A single arginine stands out at the site we are looking at: it sits on a strand, among mostly uncharged neighbours, and both chains of our starting antibody Fv reach for it. It belongs to our target, a T9SS type A sorting domain-containing protein from Flavobacterium. Every structure and binding outcome you will hear about is computed, not measured.

The target sequence is: AIASDVQLEVVNVFEALAYPNPFAENFKLDVKTNSEANIQVRVYDMIGKLVEDKMINASDIQNFELGNQYPSGVYNVIVSQESNTKTLRVIKR

The starting binder is: VH: EVKLVESGPELKKPGETVKISCKASGFTSTNAYMNWVKQAPGKGLKWMGWIYLSTGTTTYADDFKGRFAFSLETSASTAYLQINNLKNEDTATYFCARERSNDTYFDYWGQGTTLTVSS VL: DIVMTQAPATLSVTPGDRVSLSCRASQSIINFLYWYQQKSHESPRLLLKYASTLASGIPSRFSGSGSGSDFTLTINSVEPEDVGMYYCQNQMSLPSTFGGGTKLEIK

Here is the predicted structure of the unmutated complex.
Amino acid sequence: AIASDVQLEVVNVFEALAYPNPFAENFKLDVKTNSEANIQVRVYDMIGKLVEDKMINASDIQNFELGNQYPSGVYNVIVSQESNTKTLRVIKR
Amino acid sequence: EVKLVESGPELKKPGETVKISCKASGFTSTNAYMNWVKQAPGKGLKWMGWIYLSTGTTTYADDFKGRFAFSLETSASTAYLQINNLKNEDTATYFCARERSNDTYFDYWGQGTTLTVSS
Amino acid sequence: DIVMTQAPATLSVTPGDRVSLSCRASQSIINFLYWYQQKSHESPRLLLKYASTLASGIPSRFSGSGSGSDFTLTINSVEPEDVGMYYCQNQMSLPSTFGGGTKLEIK
């Protein structure tokens, strides 16, 4: 039987949190996703400069450490996977 | 559901101190920043800084370093803005606004506290 | 500091008009641009996040476009309740900065 023309709403799970926050040495990302695509992590400092740009396997993201050697301050962390993006704010002590 | 309720209007004289409160309800996560925003009469919005609800860590905009202090009373789910040594230029409406750490927009705002400083 | 410039300062329109409000950043803020509406004697409320994503509960007549440094808020068919101030906000850098606002009024 031929199925009727049904448009399904695609619901993607994509959430991200950074911890600890504030961080003294480094932080990690807790990413919840139903995709196995690589995750891009870009980090910008408080004046808008890119300080880190990493492409990380989805299976490795839970253990990847960021922020070591950053000067104290505030950072915007952009976490991207395919067309999904989440923006996080973290504080280096 | 989420509500931020600020304390009522204040009438003060130069040199005095004011403490404005912002009571939060309808959410339990402390992974959020409470922002403070000043709006002088007839003017736009000016960001003053924030306090991180989990740790009390503060960040102040340059114009608000010194006489301004953010604090928390976690048992009362309340954030505070204290302004010492009040000046006439402090006359404004002061808003608190929530920013979750995993989203950088201000999703909920208090109703604003009007402060008038006059001799 | 990133300067946010809004234009026009005042926009007088008739209900049903399609209108566009401009916001320009002095340097790229990628999509860390948010729009707020403030009605007379009220607090701001979030309209658009990340330049183009409609906030929860906001009517679909509102839309946003742009990235980098040039952004536009569009109201497809203005309604009388849309009267108020509209502010854009930079969240790319600290300090966070707002534009000077656009006043929308109905003639």

We number sequentially along each chain, without an antibody numbering scheme. That arginine is the target's Arg89, and it begins in a salt bridge with heavy-chain Glu99. Each variant is compared with the parent sequence, meaning the best design so far.

Here is the binder carrying heavy-chain Tyr33Phe and light-chain Leu94Glu, which is predicted to roughly match the parent sequence in binding. In CDR-H1, phenylalanine still lies against the target's Arg89 and Ile91 but cannot hydrogen-bond to the Arg89 backbone. In CDR-L3, glutamate holds on to target Met46 and loses Val74. Neither replacement is kept.

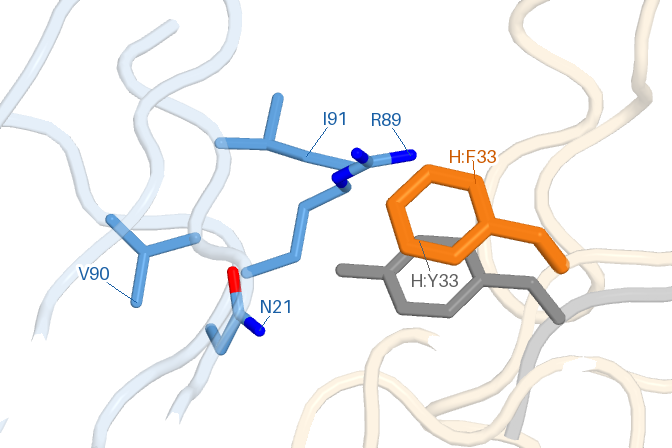
Heavy-chain Tyr33Phe near target Arg89 and Ile91, with the old side chain gray, the new one orange and target residues blue. Dashes in these pictures mark polar contacts in a single prediction; some don't hold up in repeat predictions, and the text doesn't count them.

The binder with light-chain Gln91Asp should, by prediction, bind more avidly than the parent sequence. This CDR-L3 position gives up a backbone hydrogen bond to target Asn76, retains the one to Arg89, and adds a salt bridge with that arginine. Complementary charge is the likely reason, though heavy-chain Asn31 and Thr104 also gain contacts, with target Asn21 and Leu88 respectively. We carry the aspartate forward.

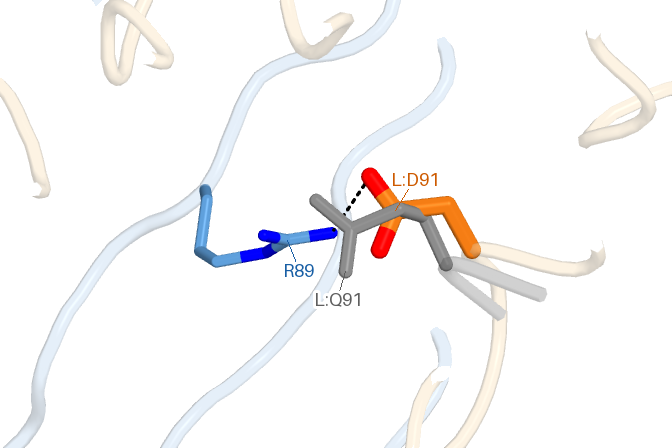
Light-chain Gln91Asp beside target Arg89.

Together, heavy-chain Tyr33Arg and light-chain Asp91Phe probably leave the binder binding far less tightly, as modelled. No reliable pose emerges, so we reason from the old contacts. One replacement brings positive charge toward target Arg89 and the other removes its new acidic partner; either could do the damage.

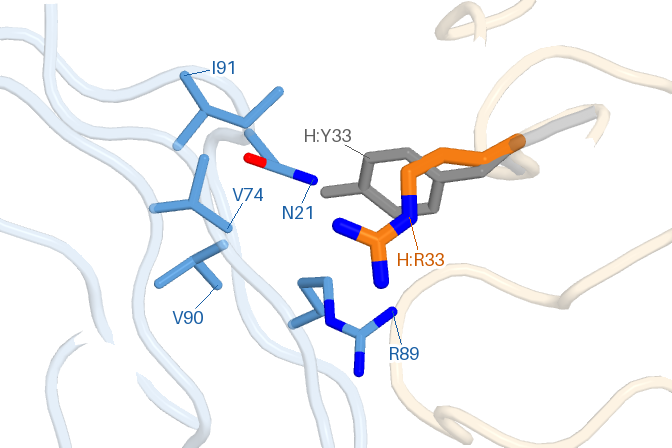
Heavy-chain Tyr33Arg, laid onto the earlier pose, near target Val74, Arg89 and Ile91.

Now take heavy-chain Ser101Trp, which is predicted to underperform the parent sequence badly. The serine, in CDR-H3, pairs backbone to backbone with target Arg89, and the variant has no dependable placement. Such pairing needs a close approach, which a large indole may obstruct.

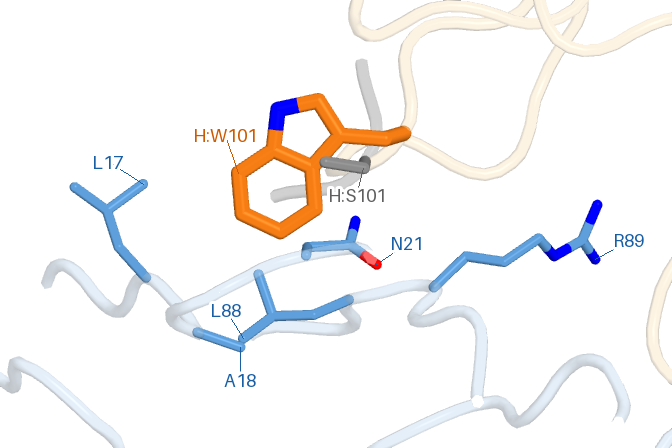
Heavy-chain Ser101Trp with target Leu17, Asn21 and Arg89.

With heavy-chain Tyr33Asp and Asn102Tyr, the binder is expected to bind much less avidly. Its position on the target becomes uncertain. Aspartate removes the ring that covers target Arg89 and Ile91, while tyrosine adds bulk where the CDR-H3 asparagine touches Leu17. We cannot separate the two effects.

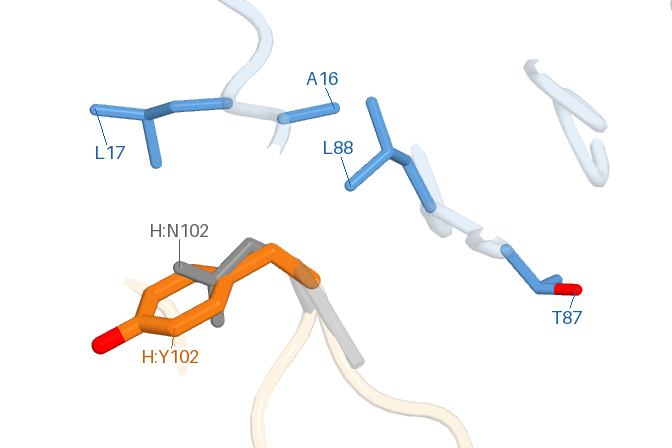
Heavy-chain Asn102Tyr near target Ala16 and Leu17.

Heavy-chain Glu99Phe is predicted to leave the binder holding the target far less tightly. The CDR-H3 salt bridge to target Arg89 can no longer form, and no convincing complex appears. Light-chain Asp91 apparently cannot make up for it, although the ring's bulk may also matter.

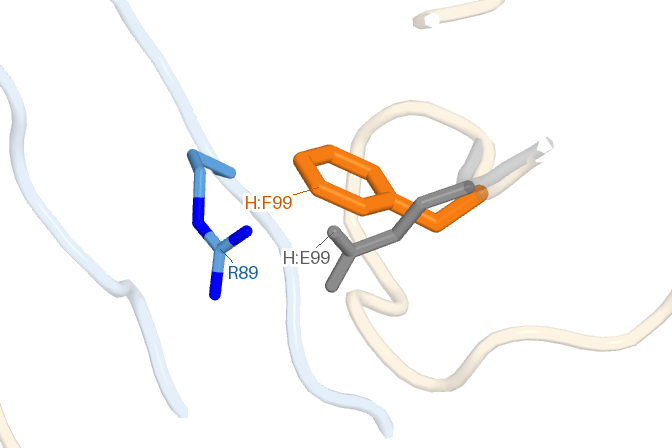
Heavy-chain Glu99Phe, laid onto the earlier pose, beside target Arg89.

Here we have heavy-chain Asn31Arg with Thr55Ser, a variant computed to outperform the parent sequence. In CDR-H1, position 31 trades a hydrogen bond to target Asn21 for contact with Leu17, plausibly through arginine's long aliphatic stem. In CDR-H2, serine touches target Pro22 as threonine did. Heavy-chain Tyr33 gains hydrogen bonds to Asn21 and the Arg89 backbone, and heavy-chain Thr57 meets Ile91. Both replacements go forward and share the credit.

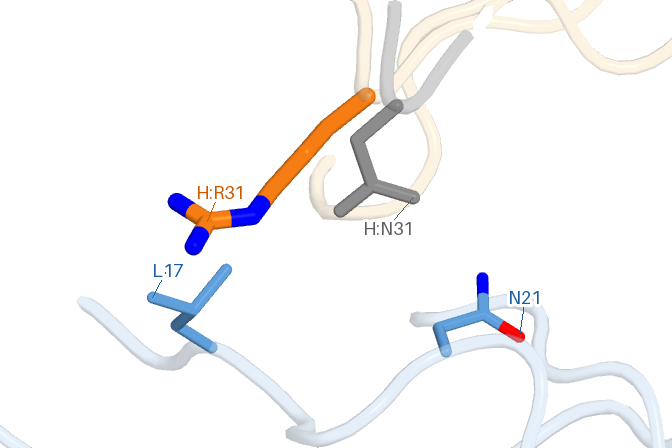
Heavy-chain Asn31Arg with target Leu17 and Asn21.

The binder with light-chain Leu94Val is expected to bind about as avidly as the parent sequence. The shorter side chain loses target Val74, and heavy-chain Tyr33 loses its bond to Asn21. But the packing and backbone hydrogen bond with target Met46 survive, as they did with glutamate, and that may be enough. Leucine stays.

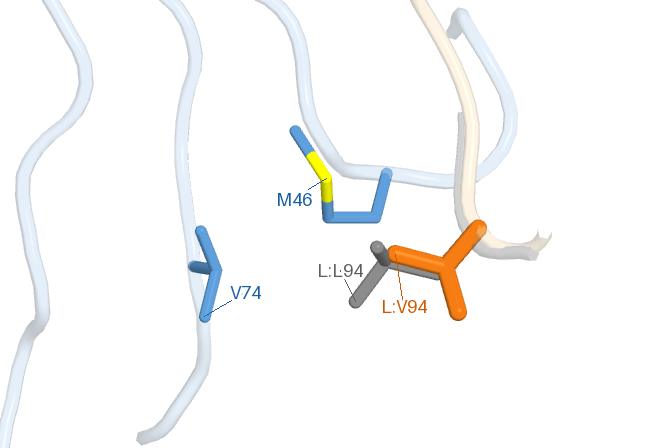
Light-chain Leu94Val near target Met46 and Val74.

Light-chain Ile30Leu and Leu94Ile, in combination, are predicted to tighten binding. Position 30, in CDR-L1, still rests on target Tyr44, and position 94 still meets Met46 and Val74. The unchanged contacts don't explain the gain; perhaps the different branching fits better. Both join the parent sequence.

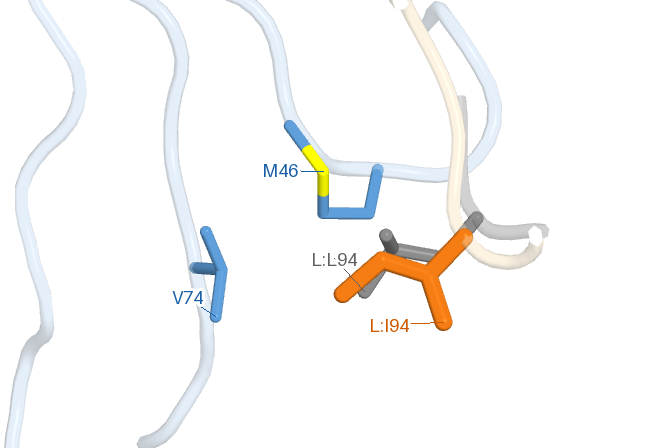
Light-chain Leu94Ile near target Met46 and Val74.

Consider heavy-chain Tyr33Phe by itself, which is predicted to outperform the parent sequence. Without the hydroxyl, the hydrogen bonds to target Asn21 and the Arg89 backbone disappear, but the ring stays on Arg89 and Ile91. Heavy-chain Trp50 shifts its contact from Ile91 to Arg89. I infer that the ring matters more than the hydroxyl. Our earlier neutral result came in a different background, with a second replacement alongside. We keep the phenylalanine.

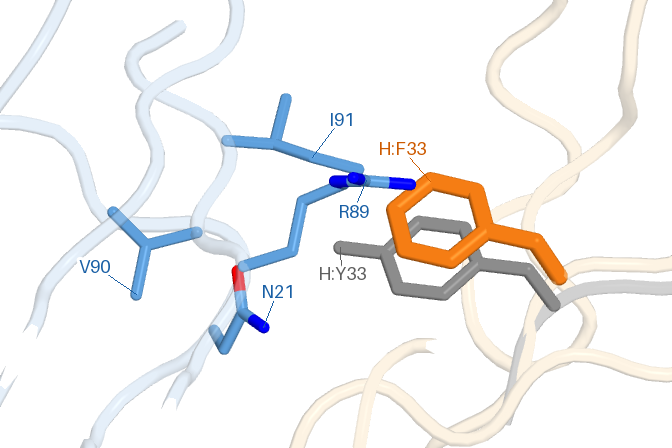
Heavy-chain Tyr33Phe with target Asn21, Arg89 and Ile91.

With heavy-chain Ser101Tyr and light-chain Leu30Phe, the modelled binder should bind far less avidly. It finds no trustworthy pose. Given the tryptophan result, I suspect crowding at heavy-chain 101, but the new ring facing target Tyr44 could contribute too.

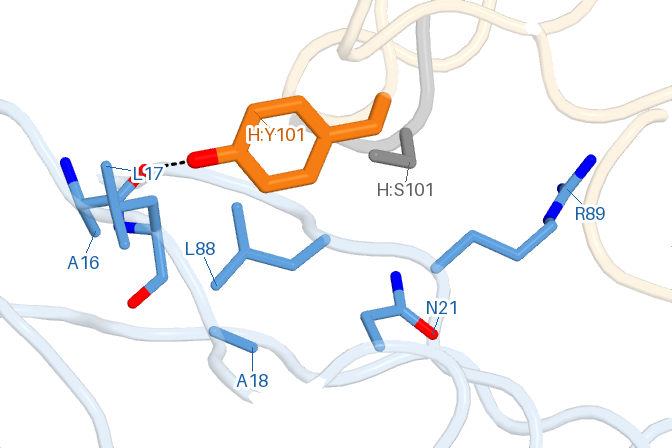
Heavy-chain Ser101Tyr near target Leu17, Asn21 and Arg89.

Heavy-chain Ser101Arg probably loosens binding greatly, according to the prediction. Again the complex cannot be placed with confidence. Arginine might repel target Arg89, but what it shares with tryptophan and tyrosine is size, so the simpler reading is that this backbone pairing leaves little room.

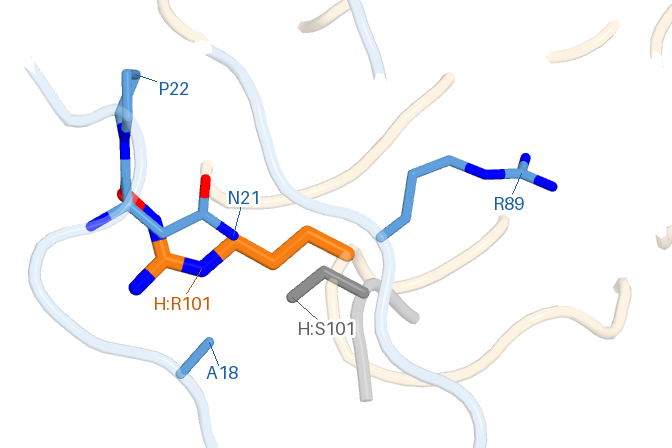
Heavy-chain Ser101Arg near target Asn21, Pro22 and Arg89.

Here is heavy-chain Arg31Gly, which is computed to underperform the parent sequence. Arginine leans on target Leu17, whereas glycine makes no lasting contact. This suggests the arginine is useful in its own right, though glycine may also make the loop floppier.

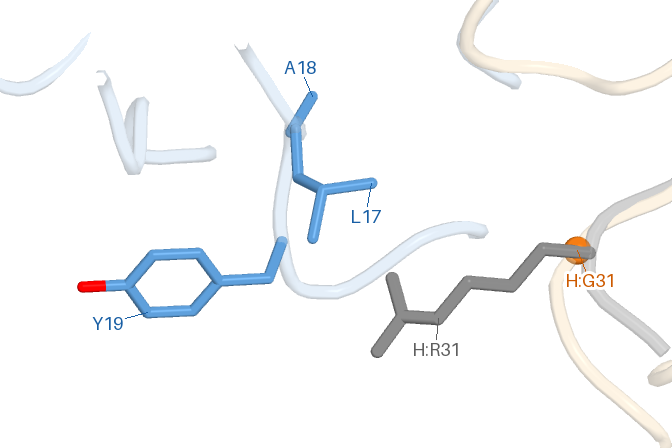
Heavy-chain Arg31Gly near target Leu17 and Tyr19.

The binder with heavy-chain Arg31Tyr and light-chain Ser93Tyr is expected to bind less avidly than the parent sequence. The heavy-chain tyrosine abandons target Leu17 and only grazes Asn21. In CDR-L3, where serine just brushed target Met46, tyrosine reaches Ile47 and Gly48, but light-chain Met92 loses Gly48 and light-chain Ile94 loses Val74. The new contacts seem not to repay the losses.

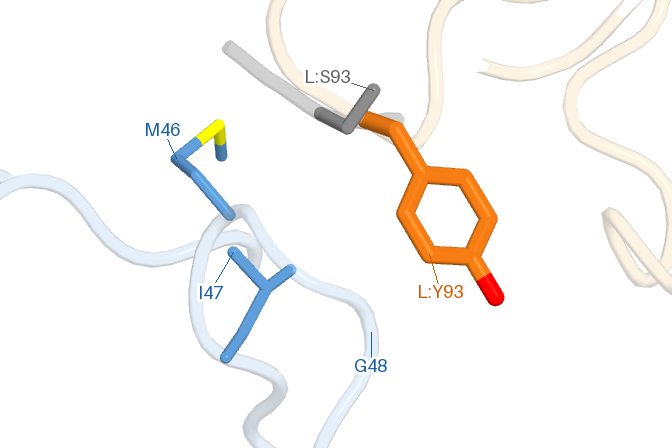
Light-chain Ser93Tyr beside target Met46, Ile47 and Gly48.

Light-chain Leu30Trp and Phe32Thr are predicted to leave the binder binding much less tightly. Tryptophan contacts target Arg42 and hydrogen-bonds to Tyr44, and heavy-chain Asp103 and Thr104 gain a salt bridge to Lys86 and a backbone bond to Thr87, respectively. Yet threonine scarcely reaches target Ile78 and Thr87, which phenylalanine covers along with Asn76, and light-chain Met92 loses Gly48. Uncovering that strand surface is a plausible cause, though neither replacement is tested alone.

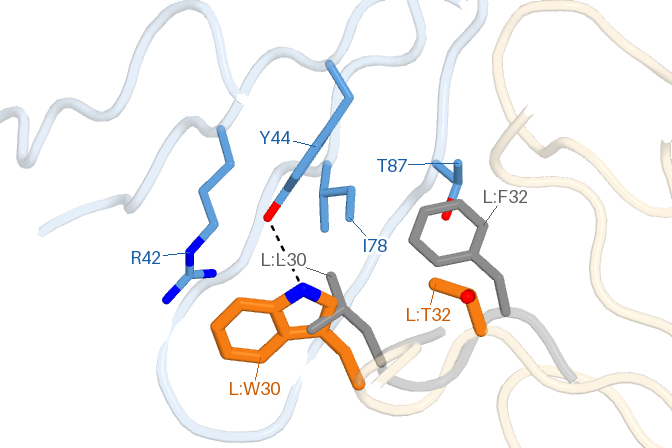
Light-chain Phe32Thr and Leu30Trp with target Arg42, Tyr44, Ile78 and Thr87, the old binder laid onto the new pose.

Take heavy-chain Phe33Arg, which is predicted to fall far short of the parent sequence. No credible pose is found, and now the arginine is the only change. Since the aspartate variant also fared badly, the common problem may be swapping a flat ring for a charged group against target Arg89 and Ile91.

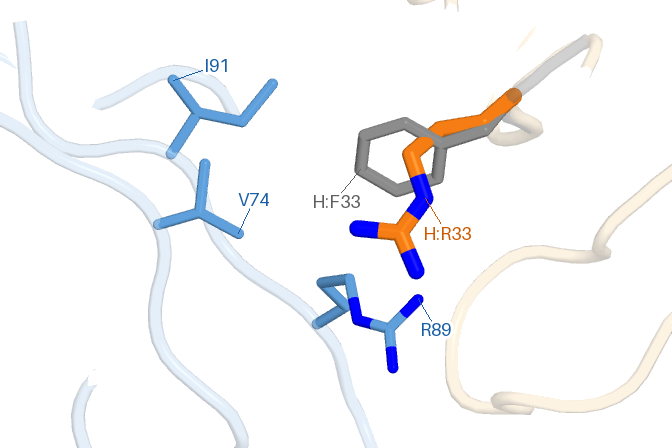
Heavy-chain Phe33Arg, laid onto the earlier pose, near target Val74, Arg89 and Ile91.

With heavy-chain Phe33Tyr and Asp103Leu, the binder is expected to bind far less avidly. Its pose is unresolved. Earlier parents accommodate tyrosine, so suspicion falls on the leucine in CDR-H3. But the aspartate it replaces makes only glancing contact with target Thr87, so the contacts don't explain so large a drop.

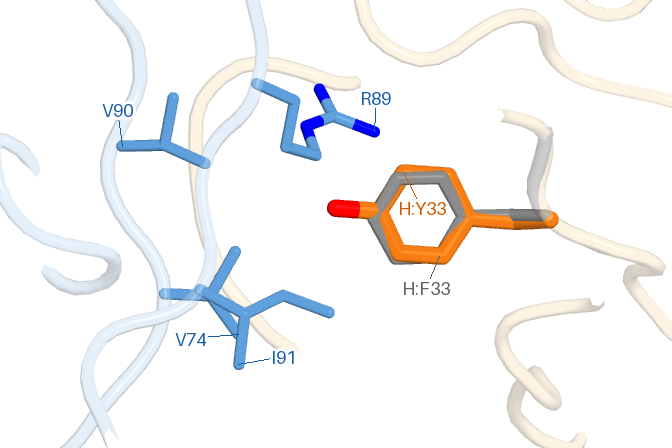
Heavy-chain Phe33Tyr, laid onto the earlier pose, near target Arg89 and Ile91.

The best design overall, then, carries heavy-chain Asn31Arg, Tyr33Phe and Thr55Ser with light-chain Ile30Leu, Gln91Asp and Leu94Ile. It is predicted to bind far better than the starting binder, with a confidently modelled interface.

Its sequence is: VH: EVKLVESGPELKKPGETVKISCKASGFTSTRAFMNWVKQAPGKGLKWMGWIYLSSGTTTYADDFKGRFAFSLETSASTAYLQINNLKNEDTATYFCARERSNDTYFDYWGQGTTLTVSS VL: DIVMTQAPATLSVTPGDRVSLSCRASQSILNFLYWYQQKSHESPRLLLKYASTLASGIPSRFSGSGSGSDFTLTINSVEPEDVGMYYCQNDMSIPSTFGGGTKLEIK

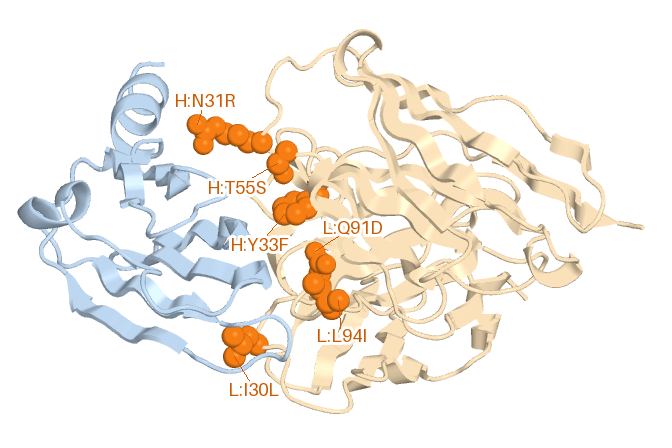
The whole final complex, with the target pale blue, the binder pale orange and side chains that differ from the start as orange spheres.

So what does this target want? Above all, the predictions favor surrounding its Arg89: acids at heavy-chain 99 and light-chain 91, an aromatic ring at heavy-chain 33, preferably phenylalanine, and a small residue at heavy-chain 101 for backbone pairing.

Around that core, they favor arginine at heavy-chain 31 against target Leu17, and phenylalanine at light-chain 32 over Asn76, Ile78 and Thr87. Mid-sized aliphatic residues suit light-chain 30, facing target Tyr44, and light-chain 94, facing Met46, although position 94 is fairly forgiving.

They argue against bulk at heavy-chain 101, charge at heavy-chain 33 and removing either acid beside target Arg89, and they suggest caution with heavy-chain Asp103. Be wary, too, of large rings that win contacts at the rim while established packing is lost.